Target, a GIY-YIG domain-containing protein from a marine sediment metagenome: MREKTFKNSPKGRSELPSRAGEYILLGKFGNEVYKGRTDNFRRKIKEHHYDKSKIFSYIKIKYGKEYNNDN

Starting binder, a nanobody: QVQLQESGGGLVQPGGSLRLSCAASGSISSISAVGWYRQTPGNQRELVATILSNGLTVYADSLKGRFTISRENAENTVYLQMNSLKPEDTAIYYCKYIVTDFRRPSRNYWGQGTQVTVSS

The two are predicted to dock like this:
Amino acid sequence: MREKTFKNSPKGRSELPSRAGEYILLGKFGNEVYKGRTDNFRRKIKEHHYDKSKIFSYIKIKYGKEYNNDN
Amino acid sequence: QVQLQESGGGLVQPGGSLRLSCAASGSISSISAVGWYRQTPGNQRELVATILSNGLTVYADSLKGRFTISRENAENTVYLQMNSLKPEDTAIYYCKYIVTDFRRPSRNYWGQGTQVTVSS
């Protein structure tokens, strides 16, 4: 199981793995904005970024083999 | 449970410097950010600086360039170096740990505060 934090920028979003797992969207000061689960971080975070209903600056993810069956 | 111990406050002349320290005791995991906030009488706590778990720093716009936040991971201690202090920097300074857990609600831990007074 791995945890990583990415910046919500074009470069940061492109570095997200196309993997399943859980994520936390964080605001500018590290505050929690939203939590979710996805079968693909890169796709889901892109959706959130353009959604405009949520303002977030960072993405914390957790992924590993226990999430591989979550389509 | 996390306990926070702040130190380094005190009285200083304008133009002076102080270094605040915030040491966390106990087991800490899933920290998303550690920061410093300050409060003057009759006002809400305001952000001074925060450092995220990945090392990125954020400063309040009005304080940029005079204050530096840093973290020593091995000691679980966060510092605020305050330079070129002005009377308007007088406040109670609080450290805050934000813990973001995937399974539990995020949690905020606050220190008791340390007084910084800038006066001639």
């Amino acid at each position: 199981m791995r945890e990583k934090t990415f910046k919500n920028s074009p470069k940061g979003r492109s570095e997200l793995p196309s993997r399943a797992g859980e994520y936390i969207l964080l605001g500018k000061f590290g505050n929690e904005v939203y939590k979710g689960r996805t079968d693909n971080f890169r796709r889901k975070i892109k959706e959130h970024h353009y959604d405009k209903s949520k303002i977030f600056s960072y993405i914390k993810i957790k992924y590993g083999k226990e999430y591989n069956n979550d389509n | 449970q996390v306990q926070l111990q702040e130190s380094g406050g005190g009285l200083v002349q304008p133009g002076g410097s102080l270094r605040l320290s915030c040491a966390a005791s106990g087991s800490i995991s899933s920290i998303s950010a550690v920061g410093w906030y300050r409060q003057t009488p009759g006002n809400q706590r305001e952000l001074v600086a925060t450092i995220l778990s990945n090392g990125l720093t954020v400063y309040a716009d009005s304080l940029k360039g005079r204050f530096t936040i840093s973290r020593e991971n091995a000691e679980n201690t966060v510092y605020l170096q305050m330079n070129s202090l002005k009377p308007e920097d007088t406040a109670i300074y609080y450290c805050k740990y934000i813990v973001t857990d995937f399974r539990r609600p995020s949690r905020n831990y606050w220190g008791q505060g340390t007084q910084v007074t800038v006066s001639s």

The site is a stretch of target strands, including T5, E22, I24, K35, Y58 and K60, beside a loop running from K28 to E32. The nanobody meets it mainly with CDR2 and CDR3. Numbering is sequential along each chain, not by an antibody scheme. All structures and binding outcomes here are computed, not measured. Each step mutates the parent, the best binder so far.

Step 1. How would you describe the impact of L52Y/L56I/D101M on binding?

Result: Strongly negative, the prediction says. In the parent, CDR2 residues L52 and L56 rest against target Y58, and D101 in CDR3 makes a backbone hydrogen bond to target K35. The variant cannot be placed reliably, and no single mutation can be blamed.

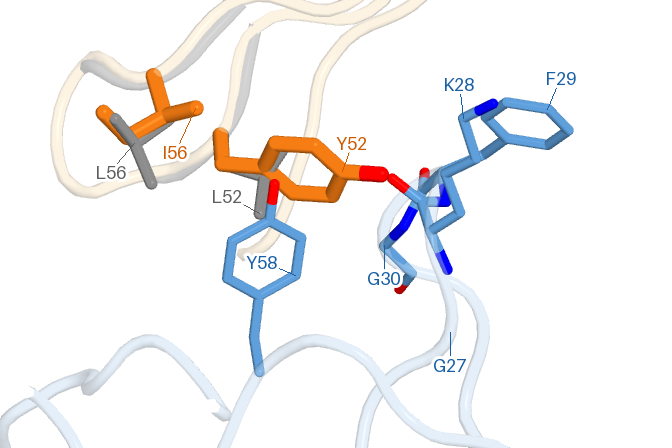
L52Y/L56I laid onto the parent's pose near target F29 and Y58, with old side chains grey, new ones orange and target residues blue. Each close-up shows one of several predicted models, with close polar atoms joined by dashes; the text counts only contacts that most of the models share.

Step 2. Can I order S32P/L52D/R103F without worrying about losing binding?

Result: No, predicted binding drops sharply. In the parent, S32 in CDR1 hydrogen-bonds to the backbone of target G30, and R103 in CDR3 forms a salt bridge with target E22. Phenylalanine cannot keep that bridge, proline lacks serine's donors, and L52D puts charge at a nonpolar contact. Any could matter, as no dependable pose emerges.

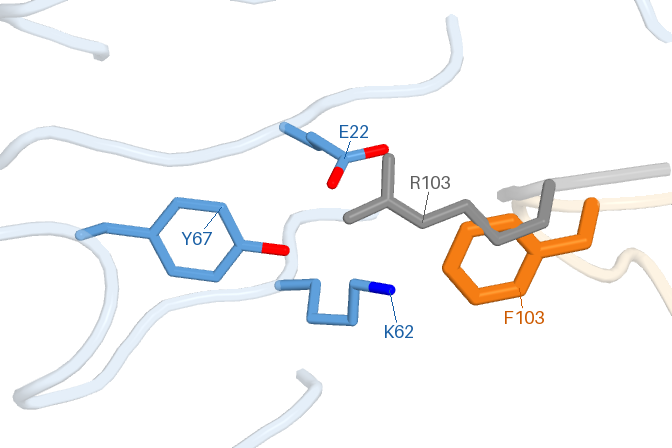
R103F with target E22, K62 and Y67.

Step 3. Does T50M/S53K/F102M reduce the binder's affinity for the target?

Result: Yes, it greatly reduces predicted affinity. The parent's T50 and S53 in CDR2 only graze the target, whereas F102 in CDR3 nestles among target E22, Y23, I24, K60, I61 and K62. Losing that ring is a plausible cause, though the variant's position is uncertain.

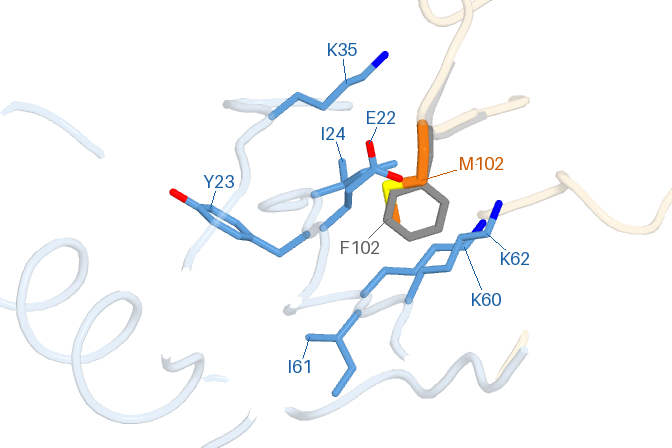
F102M amid target E22, Y23, I24, K60, I61 and K62.

Step 4. How is the thermodynamic favourability of binding affected by L56F?

Result: It is predicted to be about the same, so the parent stays. Phenylalanine keeps leucine's contact with target Y58 and also reaches target K7. Extra nonpolar surface here apparently earns little.

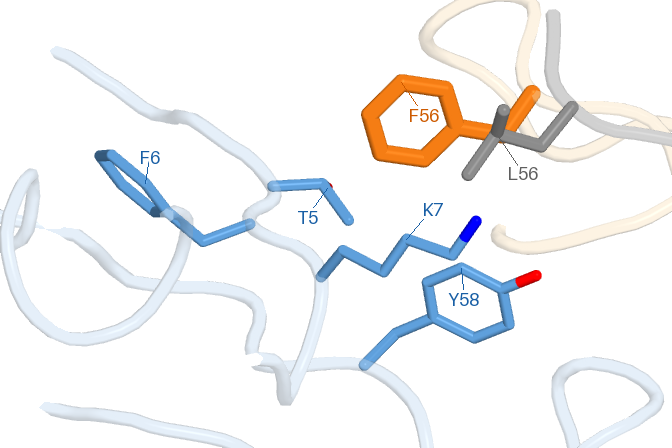
L56F beside target K7 and Y58.

Step 5. Would S53T/N54L/S106Y disrupt binding to the target?

Result: Yes, modelled binding is badly disrupted. The parent's N54 in CDR2 lies against target T5, which S53 skims, and S106 in CDR3 meets target E32. Bulkier replacements may fit poorly, but there is no trustworthy pose to confirm it.

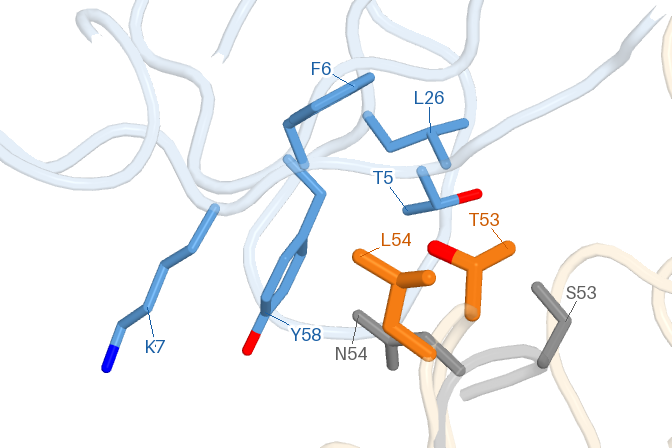
S53T/N54L laid onto the parent's pose near target T5, K7 and Y58.

Step 6. Frankly, is P105S bad news for binding?

Result: Yes, binding is expected to suffer. P105 hardly touches target K35 and the variant has no clear placement, so contacts do not explain the loss. Proline's rigidity may help shape CDR3.

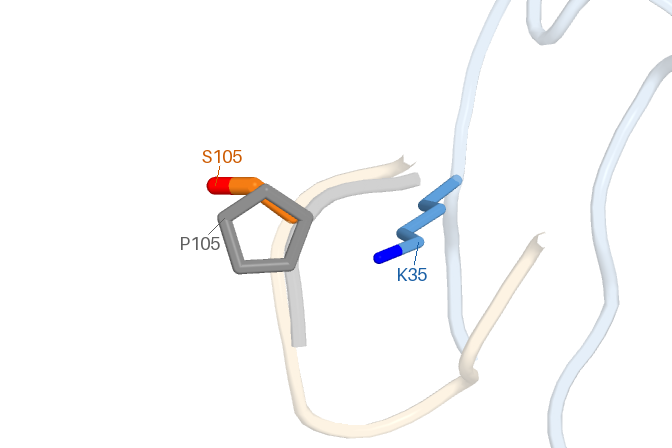
P105S near target K35.

Step 7. What is the likely impact of L52R/N54F/R104G on binding?

Result: Very negative, as computed. In the parent, L52 touches target Y58, N54 touches target T5, and R104 makes a backbone hydrogen bond to target K35. Larger CDR2 side chains could crowd the interface and glycine could loosen CDR3, but the new contacts are unresolved.

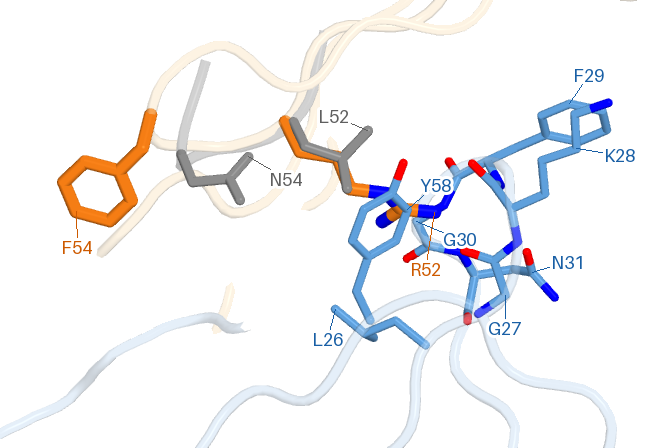
L52R/N54F laid onto the parent's pose near target L26, F29 and Y58.

Step 8. Can I make F102L without fear of losing binding?

Result: No, binding is predicted to drop, and the pose becomes uncertain. Leucine is still hydrophobic, so this lone mutation suggests that the surface around target I24, K60 and K62 prefers a broad aromatic ring.

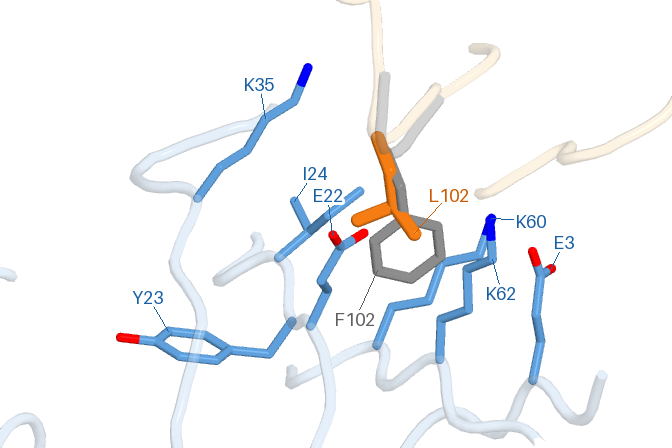
F102L amid target E22, I24, K60 and K62.

Step 9. Does I98R lower affinity for the target?

Result: Yes, computed affinity falls steeply. I98 in CDR3 sits against G30 of the target loop. A long, charged arginine probably suits that close approach poorly, although no reliable pose shows where it goes.

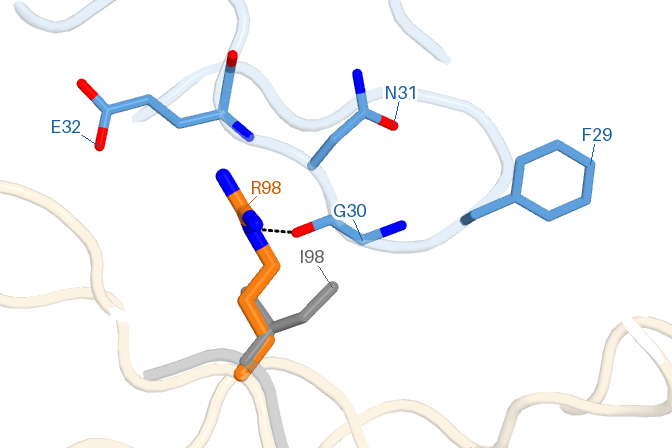
I98R by target F29, G30, N31 and E32.

Step 10. What does L56D do to the favourability of binding?

Result: It goes up in the prediction, and this variant becomes the parent. Leucine simply leaned on target Y58. Aspartate keeps that contact, hydrogen-bonds to the tyrosine and forms a salt bridge with target K7. Since phenylalanine reached the same lysine without benefit, polar complementarity is the likely gain. Elsewhere, binder S30 gains a backbone hydrogen bond to target K60, S53 a hydrogen bond to target T5, and S32 a contact with target L26.

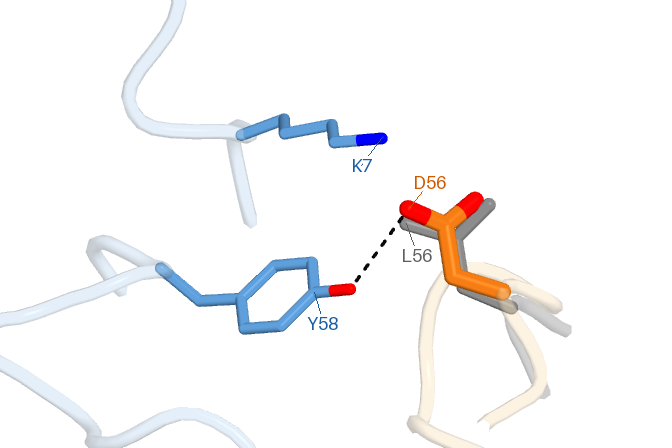
L56D beside target K7 and Y58.

Step 11. Would D56F/I98Q/D101E disturb binding?

Result: Yes, predicted binding weakens. F56 touches target K7 and Y58 but gives up the salt bridge and hydrogen bond, a likely cost. Q98 only brushes the target loop, while E101 keeps the backbone bond to target K35. Binder S30 and T100 lose hydrogen bonds to target K60, as does S53 to target T5.

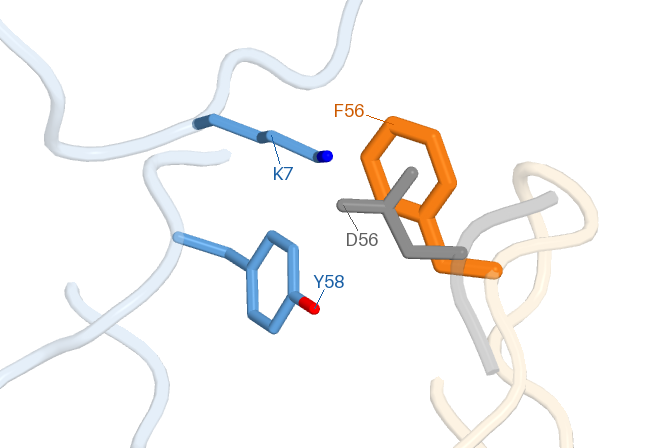
D56F beside target K7 and Y58.

Step 12. Honestly, is I31V/L52I/F102Y bad news for binding?

Result: No, good news: predicted binding rises greatly, and all three mutations join L56D in the new parent. Y102 keeps most of the ring's packing, though not with target K60, and adds hydrogen bonds to target E3 and the backbone of target I61. I52 holds target Y58 and now reaches target F29, while V31 in CDR1, like isoleucine before it, only grazes target K60. Binder R103 settles against target E22 and escapes the like charge of target K62, and T100 loses contact with target L26. The new hydroxyl is an attractive explanation, but its share is not isolated.

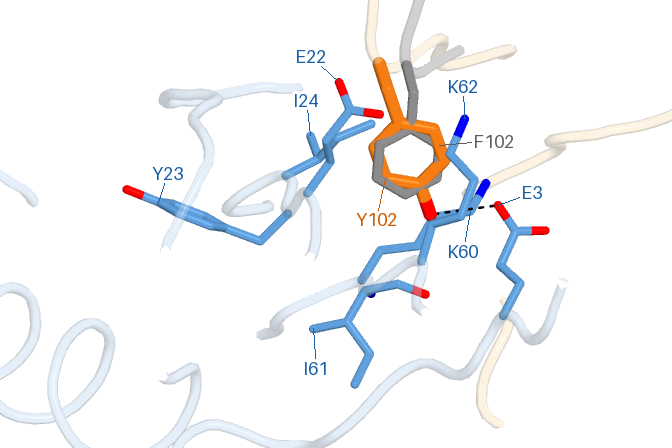
F102Y amid target E3, E22, I24, I61 and K62.

Step 13. How would you rate the effect of N54H/R104E/S106F on binding?

Result: Heavily negative, by prediction. H54 adds target F6 to asparagine's contacts with target T5 and Y58. E104 retains the backbone bond to target K35, and F106 still meets target E32. These contacts do not account for the fall.

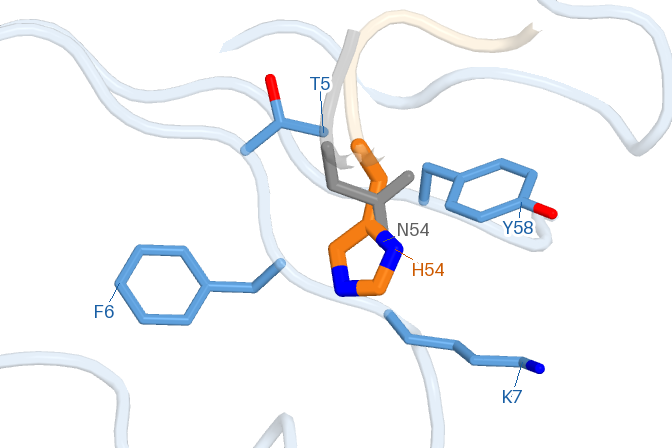
N54H near target T5, F6, K7 and Y58.

Step 14. Can I order A33G/S53M/R104P and expect to keep binding?

Result: No, modelled binding declines. M53 trades serine's hydrogen bond to target T5 for packing against target T5 and K60. G33 remains marginal, and P104 preserves the backbone bond to target K35. Binder N54 loses its packing and S30 its bond to target K60, which new contacts by binder S32, I98 and T100 apparently fail to offset.

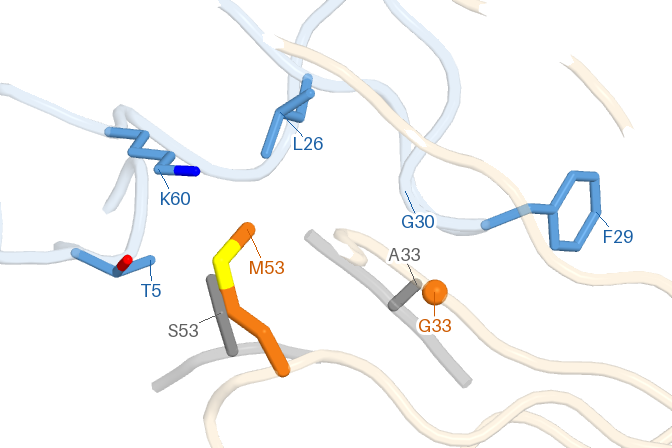
A33G/S53M near target T5, F29, G30 and K60.

Step 15. Does N54H alone reduce affinity?

Result: Yes, it reduces predicted affinity severely, without the other mutations of step 13. Histidine keeps target T5 and Y58 and adds target F6 and K7. More contact need not mean a better fit, and the ring may crowd this strand.

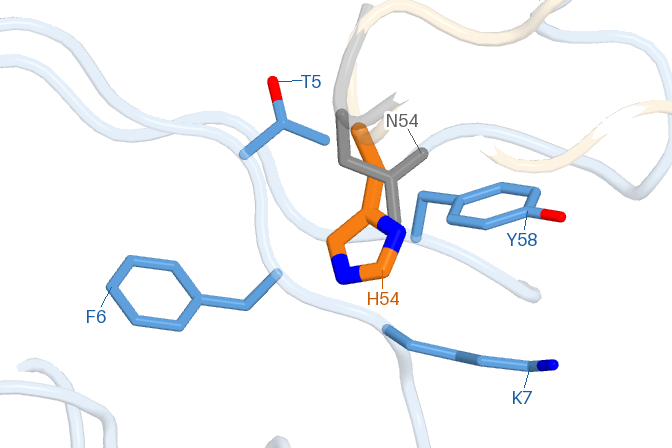
N54H beside target T5, F6, K7 and Y58.

Step 16. How does D56Y/R103Q/R104G affect the favourability of binding?

Result: It is computed to go down. Y56 retains only packing against target Y58, and Q103 offers target E22 a hydrogen bond in place of a salt bridge. G104 keeps the backbone bond to target K35, but binder S30, S32 and Y102 lose hydrogen bonds to target K60, G30 and I61, respectively. The missing charge pairs with target K7 and E22 probably contribute.

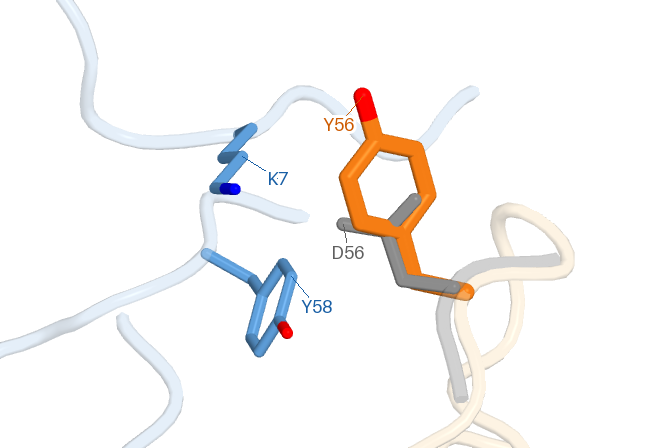
D56Y beside target K7 and Y58.

Step 17. Would N54K disrupt binding?

Result: Yes, a large disruption is predicted. Like histidine, lysine extends this position's contacts to target F6 and K7, and binder T100 also loses target I24. Repulsion from target K7 is possible, but excess size would explain both substitutions.

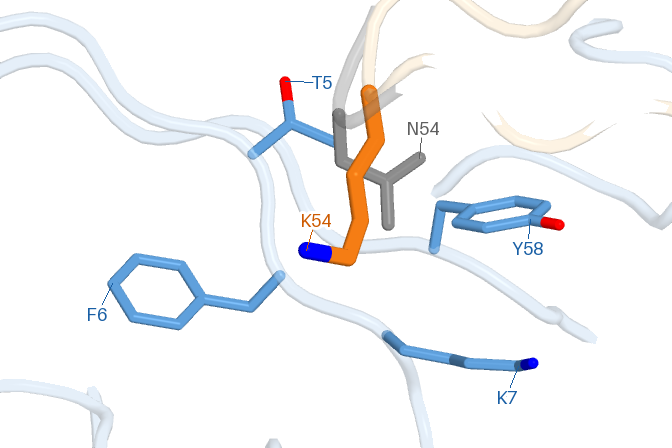
N54K near target T5, F6, K7 and Y58.

The best design overall comes from step 12 and carries I31V/L52I/L56D/F102Y: QVQLQESGGGLVQPGGSLRLSCAASGSISSVSAVGWYRQTPGNQRELVATIISNGDTVYADSLKGRFTISRENAENTVYLQMNSLKPEDTAIYYCKYIVTDYRRPSRNYWGQGTQVTVSS

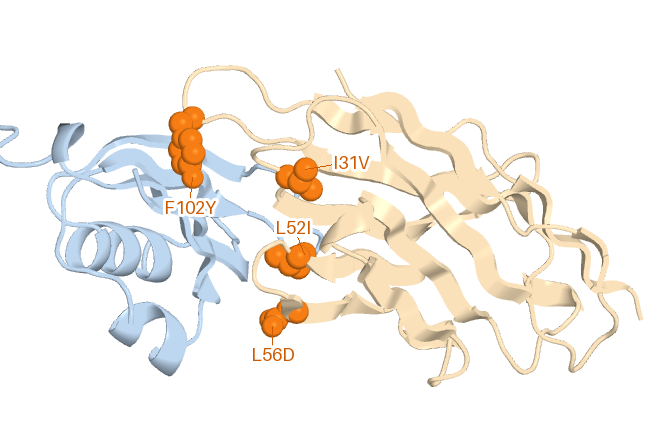
The final complex, with the target pale blue, the binder pale orange and the I31V/L52I/L56D/F102Y side chains as orange spheres.

This design is predicted to bind far better than the start, with moderate confidence in its interface. In binder CDR2, the predictions favour aspartate at 56 facing target K7 and Y58, a branched hydrophobic residue at 52 against target F29 and Y58, and small polar residues at 53 and 54 beside target T5. In CDR3, they favour an aromatic ring at 102, where tyrosine can also hydrogen-bond to target E3 and I61. The best design also keeps R103 paired with target E22, and backbone bonds from positions 101 and 104 to target K35.

Support for the choices at binder positions 52, 53 and 103, and for tyrosine over phenylalanine at 102, comes only from combined mutations. The clearest predicted warnings come from single ones: avoid histidine or lysine at 54, arginine at 98, leucine at 102 and serine in place of P105.